The target was a glucosamine/galactosamine-6-phosphate isomerase domain-containing protein from Spirochaetota.

Target sequence: MLYIRAMKKLKIENPGDFIPLVASHIQLVAQVHAGPIRVGLPGGRGAVSVVQGLLACDPSVLERVELYLVDERLTGPTNRDTLLDVGLHEAIERGVFSESQLHIPHMAESFFPEGCELDLLYLGVGEDGHVASLFPGSYPELDAKDTGDTAYVTDSPKPPPERVTVTYRGFRRYAKKAQTYLLFFGEGKRLALERFLEAKENPSSLPCMFFPREWFPVDIVTDL

Starting minibinder: MKLFINVFEDDKELMEKAKKLAKELRKAGIKVSMSPGRMTKEEFEKYLKIIEEALKEETEEEIKKKLIELLEKNGYVVNIYTEEELKQ

A model of the two together, with the target as the first chain:
């Protein structure tokens, strides 16, 4: 049987052009349901566009947003601090965003609330195709039924080596229906993007392939 | 063949059209998975029009070929897998 994945590929001139699109994604979710708007997001370059898009939303939409960081470093510069630096610190000081709206992954039994469904998922893609801290070789182990929603990673090939990450299993449980944006920003991502578009690798060799192969709604965003 | 359709759930008429087109695709041997997408109403209407146009073909193979052609012509990246490739 043949499987077909049709994904939009959005080429932008620079990462800042994604900001108004993120705002429009979040405000569209606000139109389709009441209650919390749950957004998974990365660190790094992708974080800038997502945070600044979020902060461009109407205040009534912004107060409904719950941010779920998909991975975190245990040492060195944290993804949390990046999110604060690119806009959330000022937003918290002004009272338009609360620290309680930002969820940092941890090793407790349930990072996601019971019955949680993410609405949007933004994932930066690494030069090796990793997302979050799910590096080549981590599939299928971190998708096993006995795997938690998050996992401790001790041997990241990228510094720092120690991370907490949402697992493939965690994404499957809580983000299966989330509109997912894979972000390929910068020249260093060109090879990973080419490998992804060729679509011949499994998630063990190219972790970002997990999402289209597991029927997540996926679109591609790139400046390449 | 299995097609994912990102849907715009906030328009009852469009959702009924999507369900009818999904049923026609299934009759043509194309498995359909409908998922809440965060596309605009205009994007969803365009997507449904592509599906509707492909369904004008007579055979399963012609419908599949036309669907892929129209999706690519409209700026979609179309990834095609075998079941064996997905099991690796």
């Amino acid at each position: 049987m043949l499987y077909i994945r049709a994904m939009k590929k959005l080429k932008i001139e620079n990462p800042g052009d994604f900001i108004p699109l993120v705002a429009s994604h979040i405000q569209l979710v606000a139109q389709v349901h009441a209650g919390p708007i749950r957004v998974g997001l990365p660190g790094g370059r992708g974080a800038v566009s997502v945070v600044q898009g979020l902060l461009a939303c109407d205040p009534s939409v912004l107060e409904r947003v719950e941010l779920y960081l998909v991975d975190e470093r245990l040492t060195g510069p944290t993804n949390r601090d990046t999110l604060l630096d690119v806009g959330l610190h000022e937003a918290i000081e002004r009272g338009v965003f609360s620290e309680s709206q930002l969820h940092i992954p941890h090793m407790a039994e349930s990072f996601f609330p019971e019955g949680c469904e993410l609405d949007l998922l933004y994932l930066g893609v690494g030069e090796d195709g990793h997302v979050a801290s799910l590096f080549p070789g981590s599939y299928p182990e971190l998708d096993a039924k006995d795997t938690g929603d998050t996992a401790y990673v001790t041997d990241s090939p990228k510094p720092p080596p120690e991370r907490v990450t949402v697992t493939y299993r965690g994404f499957r449980r809580y983000a299966k229906k989330a509109q997912t944006y894979l972000l390929f920003f910068g020249e260093g991502k060109r090879l990973a993007l080419e490998r992804f578009l060729e679509a011949k690798e499994n998630p063990s060799s190219l972790p970002c392939m997990f999402f289209p192969r597991e029927w997540f709604p996926v679109d591609i965003v790139t400046d390449l | 063949m299995k097609l994912f359709i990102n849907v715009f759930e906030d328009d009852k008429e469009l959702m009924e059209k999507a369900k009818k087109l999904a049923k026609e695709l299934r009759k043509a041997g194309i498995k359909v998975s409908m998922s809440p997408g965060r596309m605009t109403k205009e994007e969803f209407e365009k997507y449904l029009k592509i599906i509707e146009e492909a369904l004008k073909e007579e055979t399963e193979e012609e419908i599949k070929k036309k669907l892929i052609e129209l999706l690519e012509k409209n700026g979609y990246v179309v990834n095609i897998y075998t079941e064996e490739e997905l099991k690796q």

All structures and outcomes here were computed, not measured.

## Candidate 1: V77→M

The binder's strand residue V77 made a backbone hydrogen bond with target M7 and packed against K9 and L197. Methionine there was predicted to harm binding, and the complex could no longer be modelled reliably. The site may need a short, branched side chain suited to a strand.

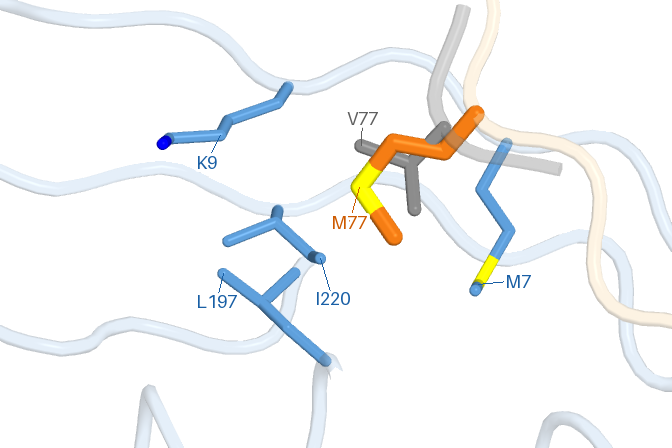
V77→M beside target M7, K9, L197 and I220, with the old side chain gray, the new one orange and target residues blue. Each close-up shows one of several predicted models, with close polar atoms joined by dashes; the text goes by what most predictions agree on, which may be fewer bonds.

## Candidate 2: K2→M, F4→Y, Y76→I, E83→Y

Binder K2 contacted target L2, Y3, I4 and W215; F4 touched R5 and W215; Y76 lay against A6, M7 and K8; and E83 met M1 and Y3. With these swaps, predicted affinity slipped. No trustworthy arrangement emerged, and no single swap could be blamed.

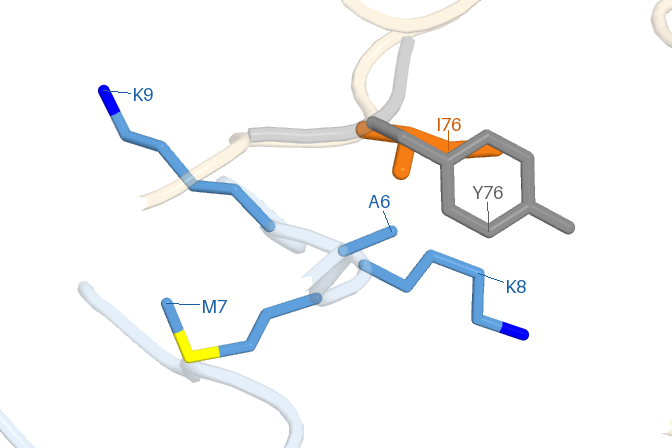
Y76→I with target A6, M7, K8 and K9.

## Candidate 3: Y76→Q

This time only the binder's Y76, resting on target A6 through K8, was changed. Glutamine loosened the modelled grip and left the binder's placement uncertain. A flexible amide probably could not replace the ring's broad packing surface.

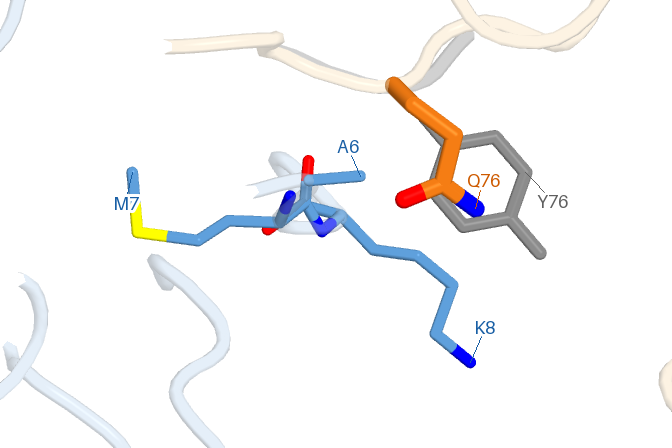
Y76→Q with target A6, M7 and K8.

## Candidate 4: K2→R

The binder's loop residue K2 paired its backbone with target L2 and I4 and leaned on Y3 and W215. The arginine variant was dropped as a weaker predicted binder. Charge was conserved, so shape may have mattered, but there was no dependable model to inspect.

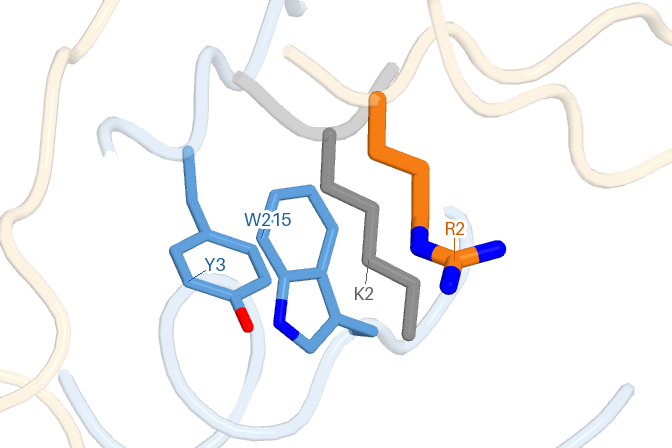
K2→R with target Y3 and W215.

## Candidate 5: N6→A, L71→M, E83→L, L86→Q

Binder N6 grazed target P217, L71 packed on A6, E83 met M1 and Y3, and L86 touched Y3 and R213. Together the swaps produced weaker predicted binding. The docking was again uncertain, leaving the cause unresolved.

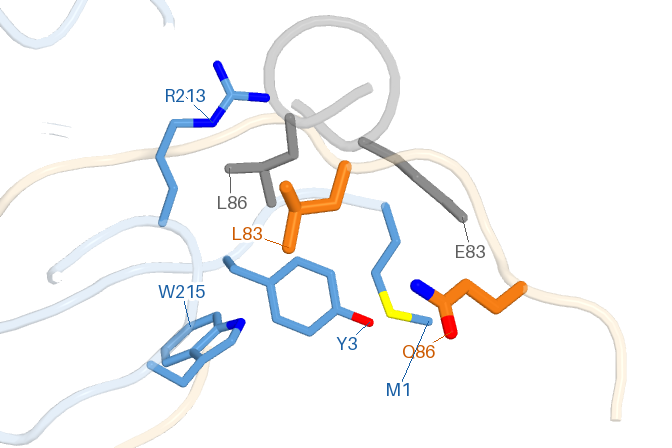
E83→L and L86→Q with target M1, Y3, R213 and W215.

## Candidate 6: Y76→R

Arginine replaced the binder tyrosine covering target A6, M7 and K8. Of the two designs, the current lead, still the starting sequence, was expected to bind better. The variant found no convincing placement. Positive charge near target K8 may have hurt, but the lost ring would also explain the glutamine result.

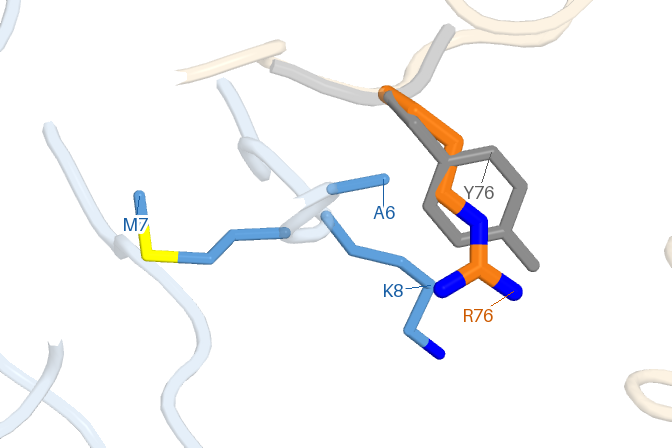
Y76→R with target A6, M7 and K8.

## Candidate 7: N79→Q

Binder N79, on the same strand as V77, paired its backbone with target R5 and touched A199. Glutamine was predicted to benefit binding, and this became the current lead. Q79 kept those contacts, added packing on target M7 and hydrogen-bonded to the backbone of F196. The extra methylene probably brought the amide within reach, outweighing lost packing of binder R38 on target V29 and binder Y81 on target A199.

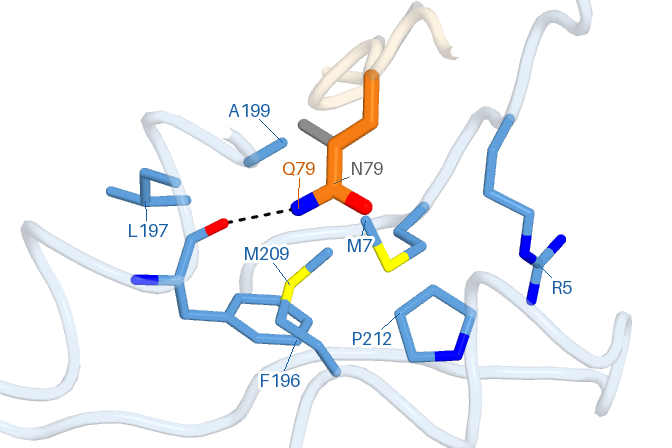
N79→Q with target R5, M7, F196 and A199.

## Candidate 8: K2→M

Binder K2 now touched target Y3 and W215 and paired its backbone with I4. With methionine, predicted affinity was essentially preserved, so the current lead stayed. The new residue lost target Y3 but kept the other contacts, suggesting that the charge contributed little here.

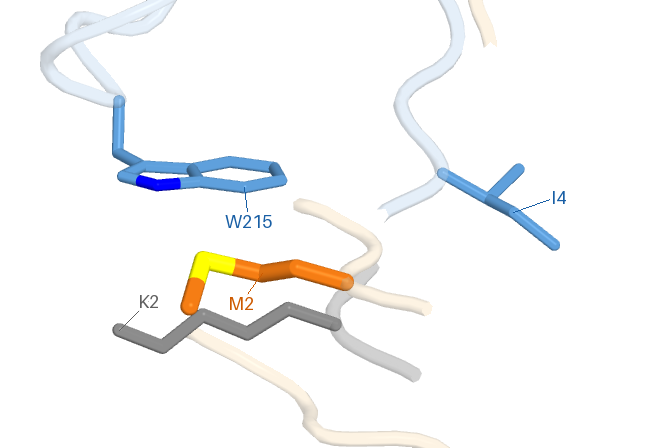
K2→M with target I4 and W215, the old binder overlaid on the new pose.

## Candidate 9: P36→A

The binder's loop residue P36 had no consistent target contact. Putting alanine into the current lead improved its modelled grip, and the swap was kept. A36 only brushed target Q179, too little to explain the gain. Removing proline's backbone constraint may have let the loop settle better.

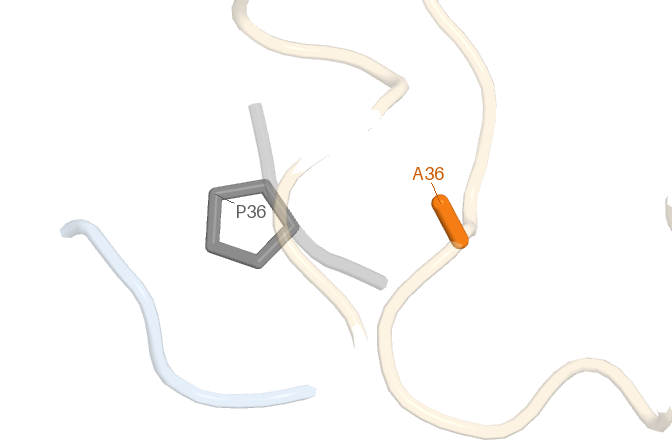
P36→A, the old binder overlaid on the new pose, with no target residue close enough to draw.

## Candidate 10: R26→K, E62→K, Q79→L, Y81→Q

Binder R26 grazed target M1, and E62 made no steady contact. Q79 contacted target R5, M7, F196 and A199, while Y81 packed on Y3, R5, M209 and R213. The variant was discarded, with far weaker predicted binding.

Neither lysine engaged the target. L79 added packing on target F196, L197 and P212 but lost the hydrogen bond to F196. Q81 hydrogen-bonded to target R5 and A199 but gave up the ring's packing, and binder V77 lost target L197 and I220. Exchanging the polar and nonpolar roles of 79 and 81 was plausibly costly, though neither swap was isolated.

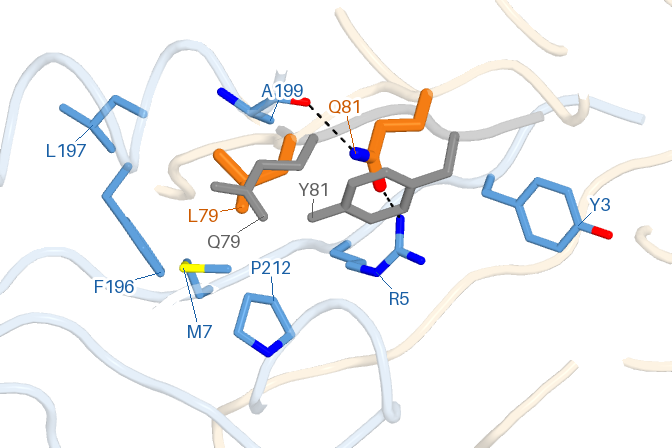
Q79→L and Y81→Q with target Y3, R5, M7, F196, L197, A199 and P212.

## Candidate 11: L3→E

Binder L3 sat in the N-terminal loop without a lasting target contact. Glutamate produced tighter predicted binding and joined the current lead. E3 made no steady contact either, so the contacts did not explain the gain.

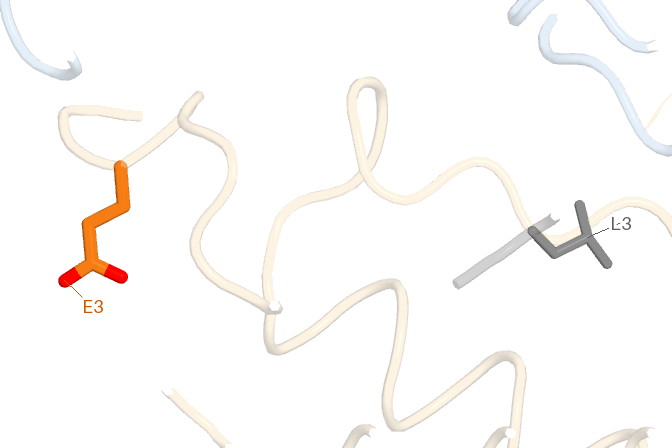
L3→E, the old binder overlaid on the new pose, with no target residue close enough to draw.

## Candidate 12: Y81→I

The binder's Y81 paired its backbone with target Y3 and packed against Y3, R5, M209 and R213. Between the two designs, the prediction favored the current lead. I81 retained only the backbone bond, and binder L86 lost its packing on target R213. Hydrophobicity alone was apparently insufficient without a ring's reach and flat face.

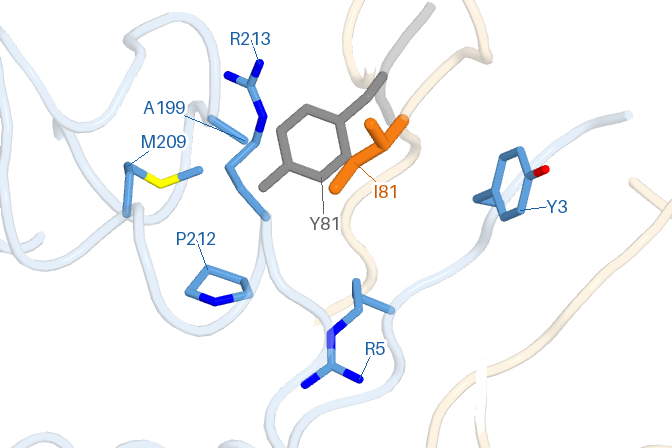
Y81→I with target Y3, R5, M209 and R213.

## Candidate 13: Q79→E

Binder Q79 paired with target R5, packed on M7, A199 and P212, and hydrogen-bonded to the F196 backbone. Glutamate was predicted to be detrimental and was not kept. E79 lost the F196 bond and the P212 contact. Although shaped like glutamine, a carboxylate cannot donate to a backbone carbonyl, which probably accounted for the loss.

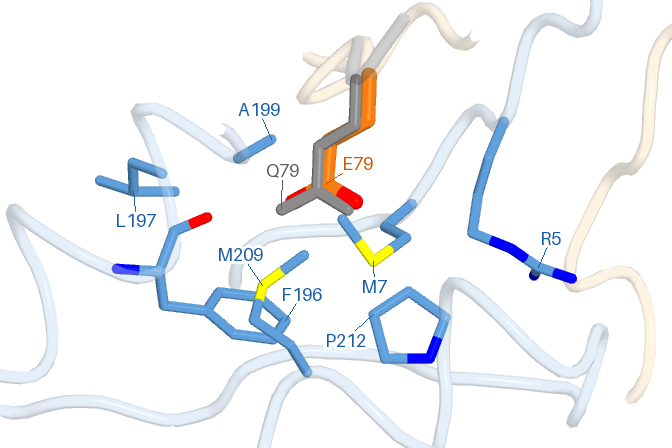
Q79→E with target R5, M7, F196, A199 and P212.

## Candidate 14: F4→K, E58→K, Y81→F, E85→D

Binder F4 by now touched target Q179, and E58 had no steady partner. Y81 packed on target Y3, R5, M209 and R213, and E85 bonded through its backbone to R213. With these swaps, predicted affinity climbed, and all were carried forward.

K4 touched target V32, K58 stayed clear, and D85 kept the R213 bond. F81 traded packing on target Y3 for A199 and P212, while binder R38 gained a salt bridge with target D119. A ring without a hydroxyl may have suited the nonpolar patch better, but no swap could take sole credit.

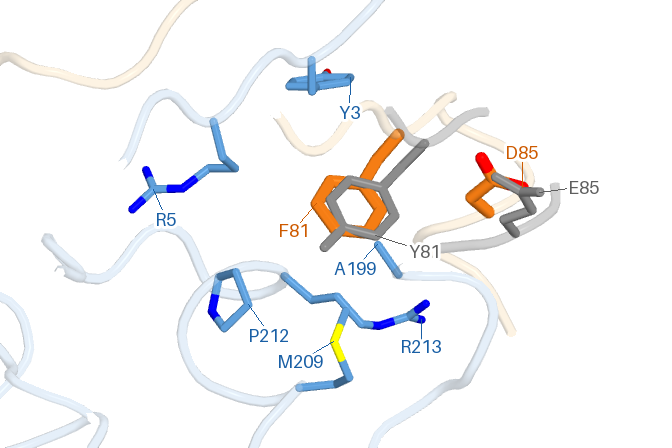
Y81→F and E85→D with target Y3, R5, A199, M209, P212 and R213.

## Candidate 15: G37→W, Q79→M, D85→Y, L86→W

Binder G37 skimmed target Q179 and P217, Q79 held its bond to F196, D85 bonded to R213, and L86 packed on Y3 and R213. These larger or less polar residues loosened the modelled grip and were not kept.

W37 reached target V29 and V32, Y85 reached E201, and W86 bonded to the R213 backbone. However, M79 lacked the F196 bond, and binder F81 lost target R213. The added peripheral contacts seemingly failed to offset these central losses.

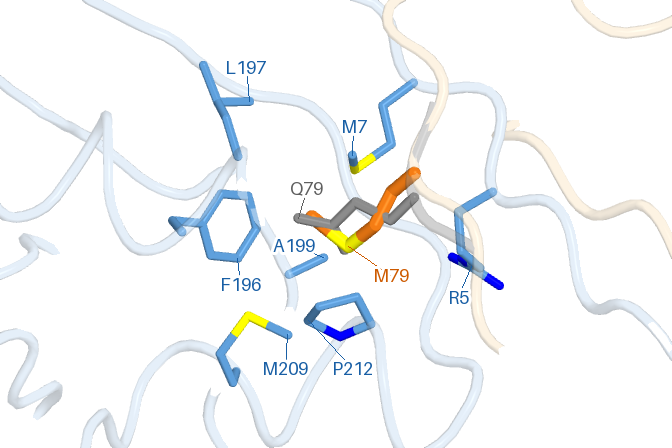
Q79→M with target R5, M7, F196, A199 and P212.

## Candidate 16: K4→F

Binder K4, touching target V32, was returned to phenylalanine. The variant showed no clear predicted gain or loss, so lysine stayed. F4 had no steady contact, and binder R38 lost its bonds to target D119 and Q179. Neither these contacts nor the lysine therefore seemed essential to the previous gain.

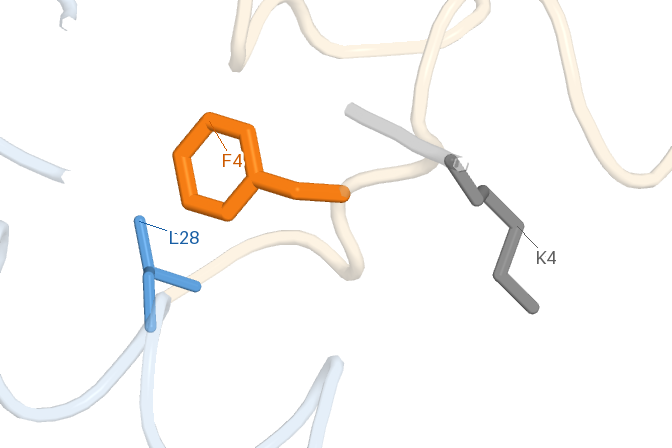
K4→F with target L28, the old binder overlaid on the new pose.

## Candidate 17: K17→E

K17, in the binder's first helix, made no steady target contact. Reversing its charge left predicted binding about the same, and the current lead stood. E17 also stayed clear of the target, which probably explained the indifference.

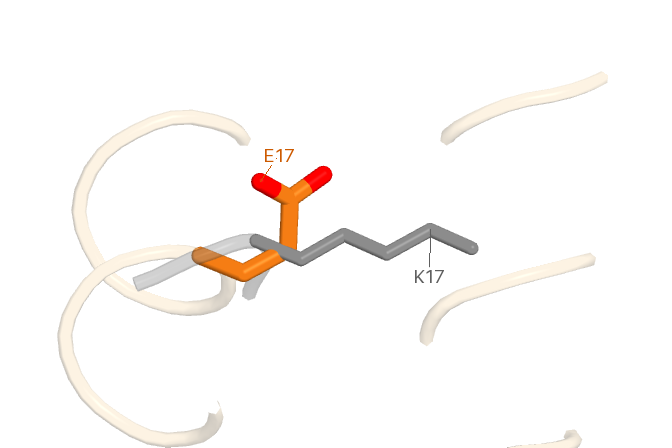
K17→E, with no target residue close enough to draw.

## Candidate 18: K2→R, G29→Q, I30→V, V78→F

Binder K2 now contacted target H33 and P36, close to the like-charged R38. Binder G29 paired with target L2, I30 packed on I4, and V78 grazed I4 and R5. The current lead was predicted to bind better than the variant.

R2 had no steady contact, Q29 kept the backbone pairing, and V30 only grazed target I4 as F78 packed against it. Binder Y76 lost target A6, and binder V77 lost target I220. The repacking may have disturbed that strand, but the swaps could not be separated.

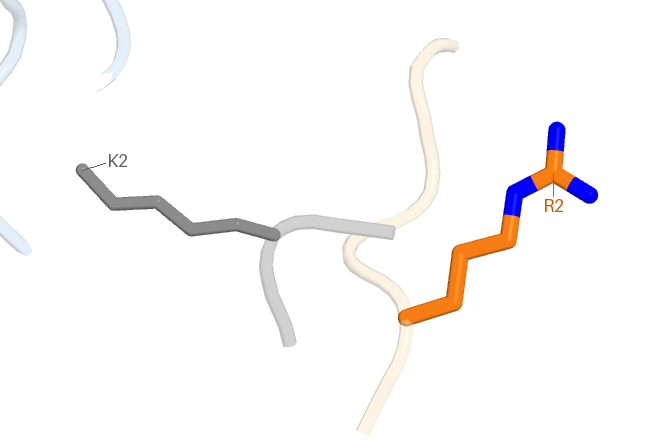
K2→R, the old binder overlaid on the new pose, with no target residue close enough to draw.

## What the predictions favor

The best design was candidate 14, carrying L3→E, F4→K, P36→A, E58→K, N79→Q, Y81→F and E85→D. It was predicted to bind far better than the start, with a confidently modelled interface.

Final sequence: MKEKINVFEDDKELMEKAKKLAKELRKAGIKVSMSAGRMTKEEFEKYLKIIEEALKEKTEEEIKKKLIELLEKNGYVVQIFTEEDLKQ

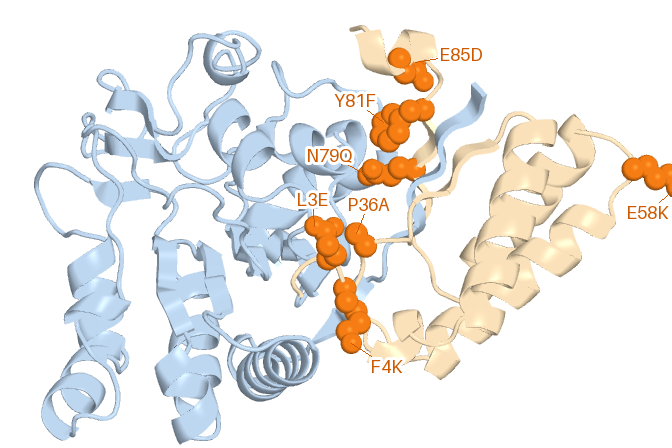
The final complex, with the target pale blue, the binder pale orange and side chains changed from the start as orange spheres.

The predictions favor a binder that pairs along the target's N-terminal strand. Binder 77, 79 and 81 bond to the backbone of target M7, R5 and Y3, while binder G29, K31 and S33 pair with target L2 and I4.

The preferred binder side chains are tyrosine at 76 against target A6 and K8, and a compact valine at 77 by target L197 and I220. Position 79 favors glutamine, long enough to hydrogen-bond to the target's F196 backbone. Position 81 favors an aromatic ring among target R5, M209, P212 and R213. Alanine at binder 36 and glutamate at 3 also helped, for reasons the contacts left unclear.

The models argue against removing either ring, lengthening 77 to methionine, or giving up the amide at 79. Extra hydrophobic contacts did not rescue designs that had lost that amide.